Biochemist: The target is a Spherulation-specific family 4 protein from Micromonosporaceae: MTVLLPLYVHPAVAPAAWEPDRLRGTTVVVDGHDDPAYRRVTARLAAAGVPVLGYVDLARATRPLADVLDDVEGWTGHPVGGVFLDRAPTAPSAVGPVALAVRAARRGGLSEVVLNPGTPTDPLYRRLDVGICTFEGGWPDYQRWTGAGGELGDGHLVYSVPPAQLPAARRLMTWRGAGFGLVTDRGLPHPYGGLPSRLDTLTPAG

The starting binder is a nanobody: QVQLVESGGGLVQAGGSLRLSCAASGSTSSIEFAGWYRQAPGKQRELVAAIFLEGITNYADSVKGRFTLSRDNAKNTVYLQMNSLKPEDTAVYYCNVFSDRVYWGQGTQVTVSS

Where does it sit?

Structural biologist: On a mostly helical patch that includes the target's W139, Q143, R171, L172 and W175. Numbering runs sequentially along each chain, without an antibody scheme. Every structure and binding outcome here is a prediction from modeling, not a measurement.

Biochemist: So if I introduce N96Y in the binder's CDR3, does binding go down?

Structural biologist: Yes, predicted binding drops sharply. N96 rests against the target's W175 and hydrogen-bonds to it, whereas the tyrosine candidate has no reliable placement. The larger ring probably cannot fit where the small amide does.

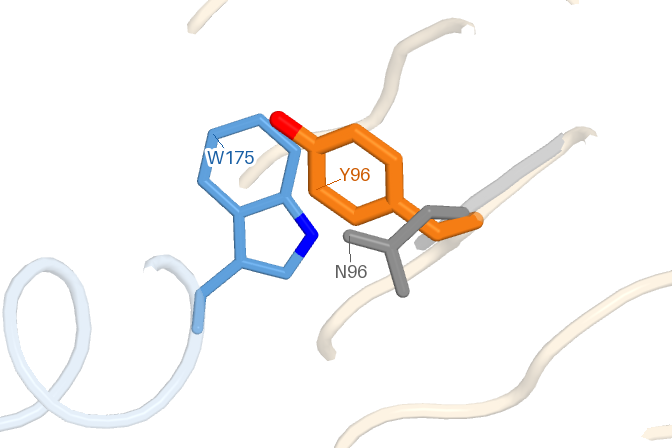
N96Y overlaid on the baseline pose beside target W175, with the old side chain gray, the new one orange and the target blue. In every panel, a dashed line is a polar contact in that particular model; the text goes by what most predictions agree on, which may be fewer bonds.

Biochemist: If E32Q were made in CDR1, would binding suffer?

Structural biologist: Yes, it is predicted to suffer badly. E32 lies against the target's R171 and forms a salt bridge with it. Glutamine has nearly the same shape but yields no convincing complex, which suggests that the negative charge matters.

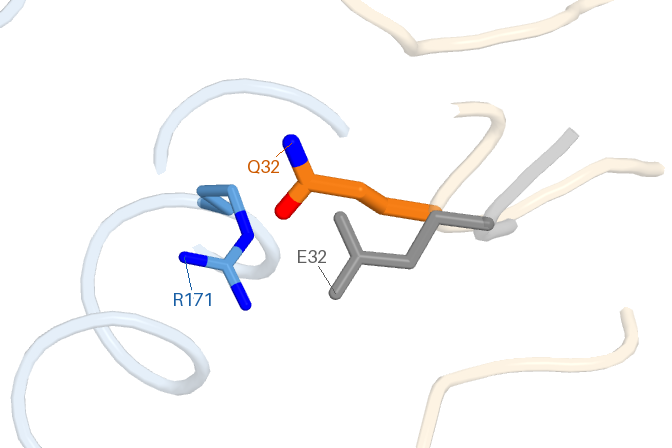
E32Q overlaid on the baseline pose, with target R171.

Biochemist: What happens to binding if we go with A34V?

Structural biologist: It gets much weaker in the model. This CDR1 alanine only grazes the target's W175, yet with valine the binder finds no clear docking position. There may be no room for a branched side chain.

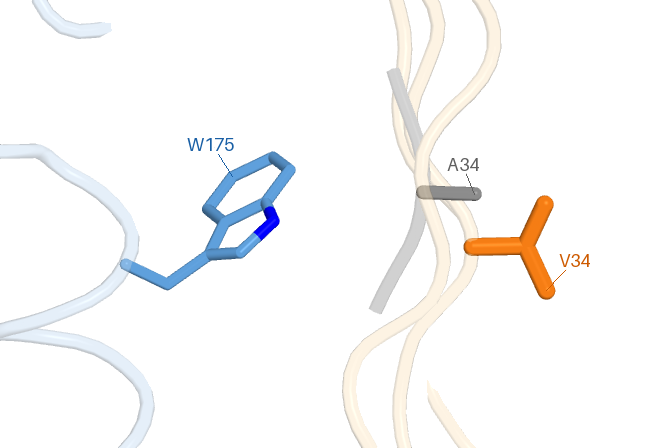
A34V with target W175.

Biochemist: Any binding penalty from D100G?

Structural biologist: None; it's a predicted bonus. Neither aspartate nor glycine at this CDR3 position keeps a lasting contact with the target, so the contacts don't explain the gain. D100G joins the baseline, the best design so far.

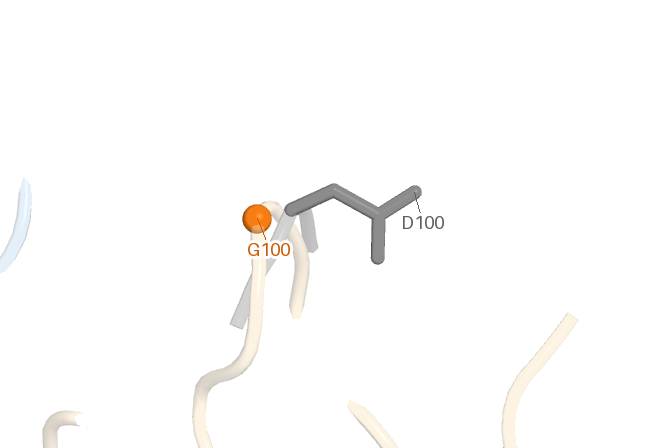
D100G, with no target residue near enough to show.

Biochemist: Does the A34V+L53P+R101T candidate hold on more tightly?

Structural biologist: Seemingly not; its predicted grip loosens greatly. In the baseline, CDR2's L53 leans on the target's W139 and Q143, A34 brushes W175, and CDR3's R101 has no consistent partner. The candidate cannot be placed with confidence. A34V is a suspect, given its earlier result, but the other mutations may contribute.

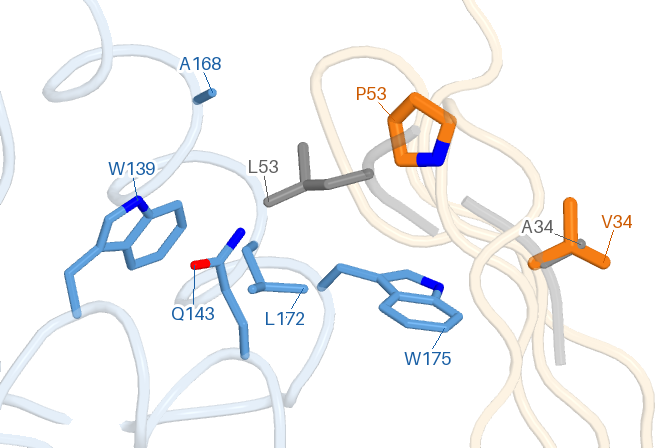
L53P and A34V overlaid on the baseline pose, with target residues including W139, Q143 and W175.

Biochemist: Would L53N alone disrupt binding?

Structural biologist: Yes, predicted binding weakens. Leucine's packing against the target's W139 and Q143 disappears, and asparagine merely skims A168. In this setting, the polar side chain apparently gains nothing to replace that packing.

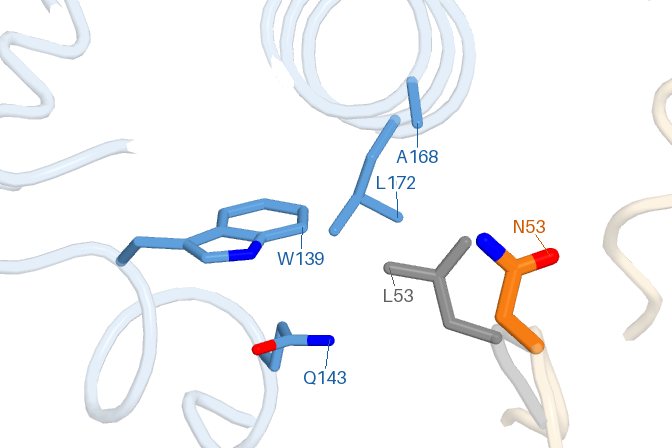
L53N with target W139, Q143, A168 and L172.

Biochemist: If I introduce F52G+L53N+I56L, all in CDR2, does binding go down?

Structural biologist: No, it goes up in the prediction, and all three mutations enter the baseline. Glycine gives up F52's packing against the target's Q143 and L172, and binder N58 loses its hydrogen bond to the target's W145 backbone. But N53 now nestles against the target's W139 and Q143 and hydrogen-bonds to Q143 and Q165. L56 lies against Q143 and R144, where isoleucine hardly reaches Q143.

Removing the neighboring ring may let asparagine reach its polar partners, though the credit can't be assigned to any one mutation. A substitution that hurts alone can belong to a favorable combination.

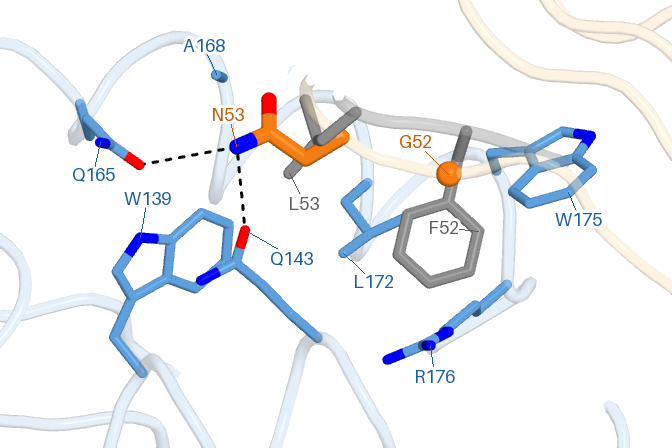
L53N and F52G with target residues including W139, Q143, Q165 and L172.

Biochemist: If N53L+N58E+R101N were made, would binding suffer?

Structural biologist: Yes, severely, according to the model. Leucine at 53 keeps contact with the target's W139 but loses the hydrogen bonds to Q143 and Q165. Glutamate at 58, in CDR2, still meets the target's R144 but lacks asparagine's bond to the Q143 backbone. Position 101 loses a faint touch on target G206, and binder V102 comes off W175. The missing hydrogen bonds are a plausible cause, though no mutation is isolated.

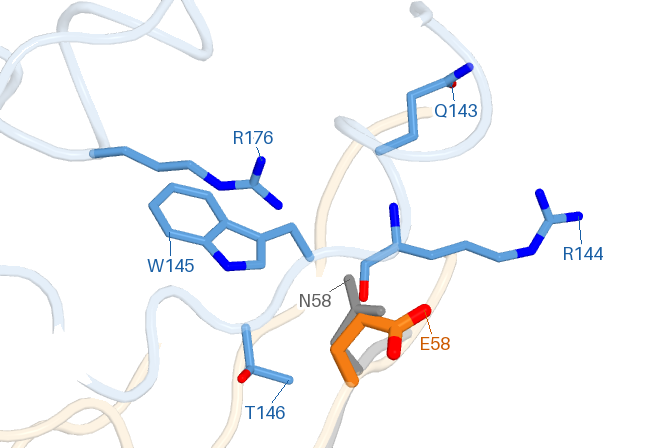
N58E with target residues including Q143, R144 and W145.

Biochemist: What happens with A50G+L56F+N96F?

Structural biologist: Predicted binding gets far weaker. In the baseline, CDR2's A50 and CDR3's N96 hold the target's W175, while L56 covers Q143 and R144. The candidate docks differently: G50 just reaches the target's A47, F56 meets A47 and A48, and F96 meets A46, A47 and P79. These new contacts probably reflect a spoiled fit at the original site.

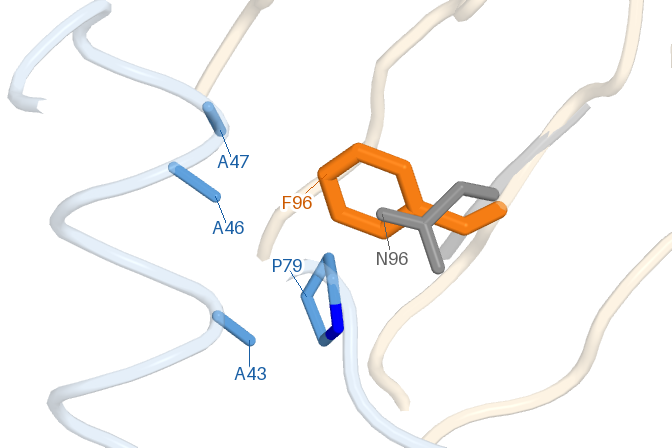
N96F with the old binder overlaid on the new pose, beside target A43, A46, A47 and P79.

Biochemist: Any penalty from T57I?

Structural biologist: None; the model gives it a bonus, and it carries into the baseline. This CDR2 position lies between the binder's L56 and N58, but neither threonine nor isoleucine steadily engages the target. The contacts leave the improvement unexplained.

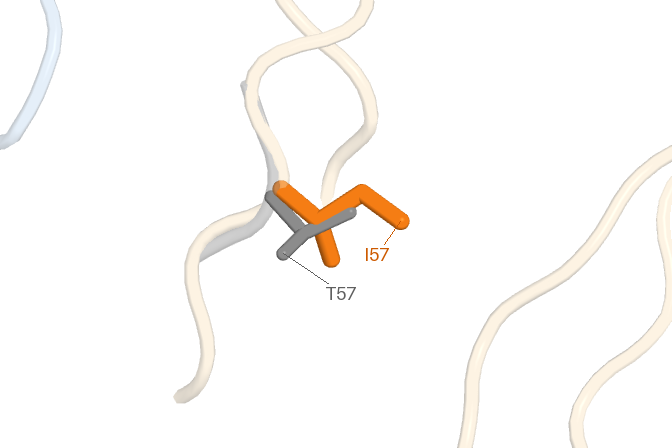
T57I, with no target residue close enough to draw.

Biochemist: Does G35I+A50I+N96V hold the target more tightly?

Structural biologist: Seemingly not; its computed grip is far looser, with no dependable binding position. All three baseline residues border the target's W175: CDR1's G35 lightly, A50 through packing, and N96 through packing and a hydrogen bond. Two isoleucines may crowd the indole, and valine's side chain cannot hydrogen-bond to it.

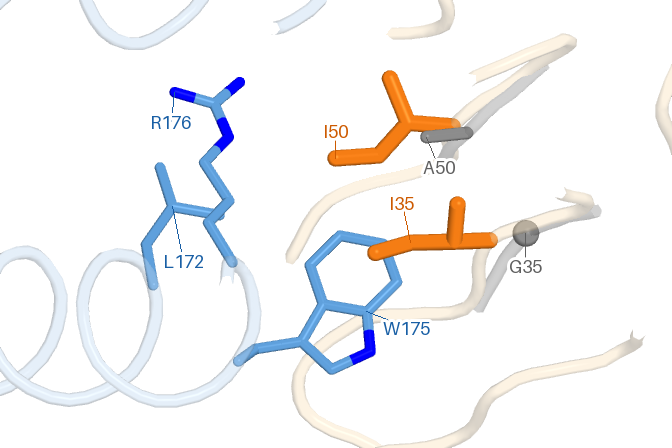
A50I and G35I overlaid on the baseline pose, with target L172, W175 and R176.

Biochemist: Would F33Y+N58I+V102I disrupt binding?

Structural biologist: Yes, heavy disruption is predicted, and no trustworthy complex emerges. CDR1's F33 normally sits against the target's R171, L172 and W175, N58 bonds to the Q143 backbone, and CDR3's V102 rests on T174 and W175. An added hydroxyl, a lost amide or extra bulk could each be responsible.

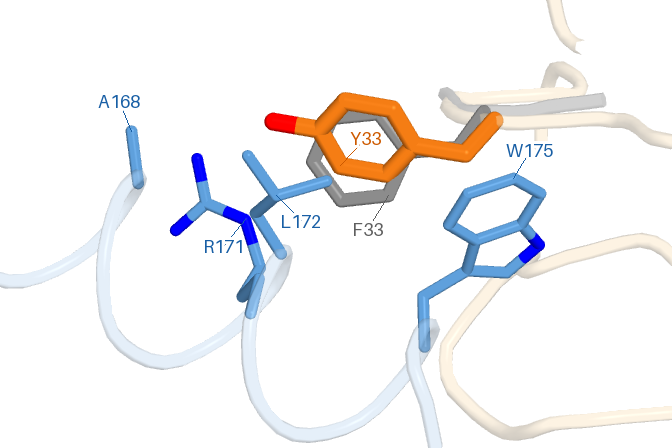
F33Y with target A168, R171, L172 and W175.

Biochemist: So if I introduce A50P+V97L+V102L, does binding go down?

Structural biologist: Yes, it drops steeply in the model, leaving the binder's placement uncertain. A50 and V102 press against the target's W175 in the baseline, and CDR3's V97 just brushes it. Proline might distort the backbone, or the longer leucines might upset that fit; their effects can't be separated.

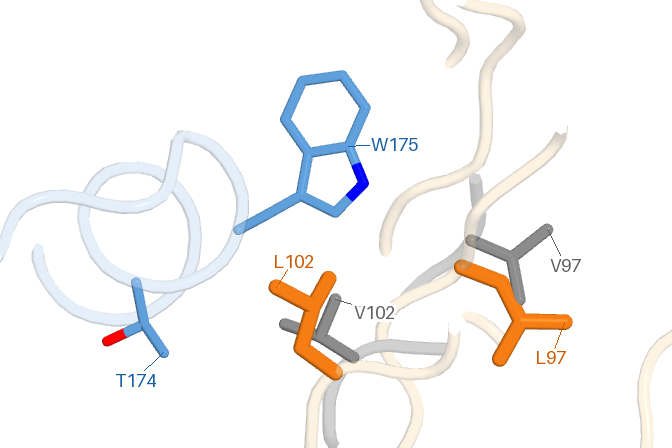
V102L and V97L with target T174 and W175.

Biochemist: If N53D were made, would binding suffer?

Structural biologist: Yes, the expected loss is large. N53 contacts the target's W139 and hydrogen-bonds to Q143 and Q165, while the aspartate candidate has no credible docking position. Aspartate is similar in size but charged, and it lacks the amide's hydrogen-bond donor, so this spot seems to prefer a neutral donor.

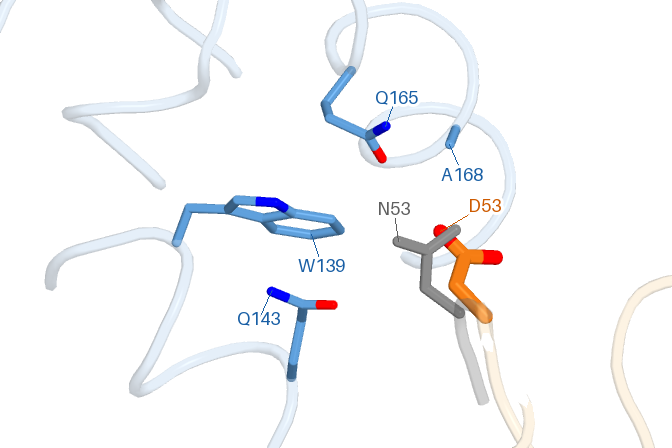
N53D overlaid on the baseline pose, with target W139, Q143, Q165 and A168.

Biochemist: What happens if we go with F33E?

Structural biologist: Modeled binding gets much weaker, and no well-defined complex forms. Glutamate might look like a partner for the target's R171, but F33 also covers L172 and W175. A carboxylate is probably a poor substitute for a ring against those nonpolar surfaces.

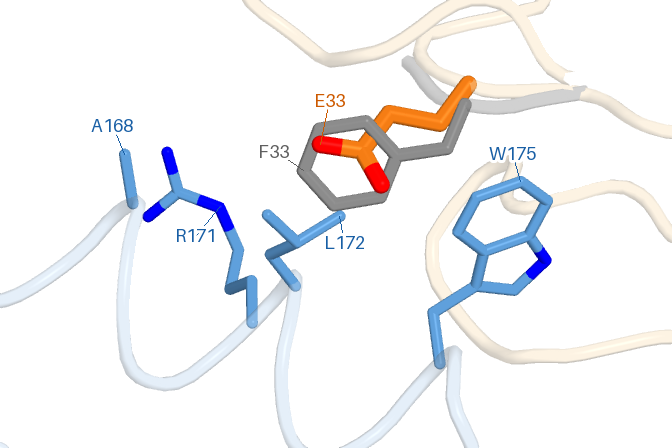
F33E overlaid on the baseline pose, with target A168, R171, L172 and W175.

Biochemist: Which design comes out best overall?

Structural biologist: The one carrying F52G+L53N+I56L+T57I+D100G, which has a confidently modeled interface and is predicted to bind far better than the start: QVQLVESGGGLVQAGGSLRLSCAASGSTSSIEFAGWYRQAPGKQRELVAAIGNEGLINYADSVKGRFTLSRDNAKNTVYLQMNSLKPEDTAVYYCNVFSGRVYWGQGTQVTVSS

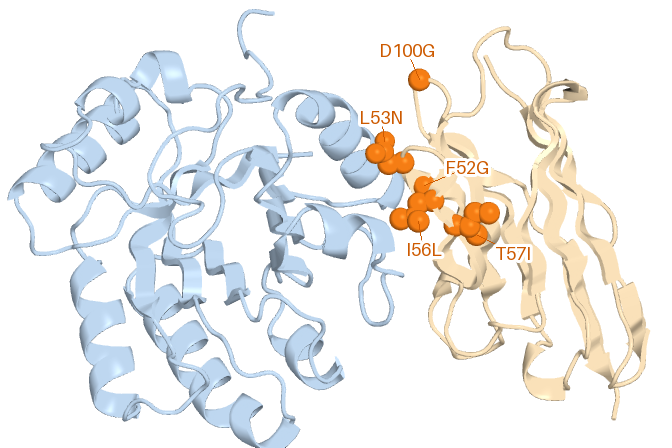
The final complex, with the target pale blue, the binder pale orange and side chains that differ from the start as orange spheres.

Biochemist: What does this target want from a binder?

Structural biologist: The predictions favor a close fit around the target's W175, supplied by the binder's aromatic F33 and F98, small A50, compact V102 and hydrogen-bonding N96. Beside that cluster, they favor a negative charge at binder position 32 to pair with the target's R171.

In CDR2, they favor neutral amides: N53 for the target's Q143 and Q165, in company with G52 and L56, and N58 for the Q143 backbone. The binder's I57 and G100 also help in the model, without steady contacts of their own.

They argue against adding bulk around the target's W175, neutralizing binder E32, or putting an acid at binder position 33 or 53. The preferences at positions 50, 52, 56, 58 and 102 are less certain, because those residues change only in combinations, and F98's role rests on its contacts alone.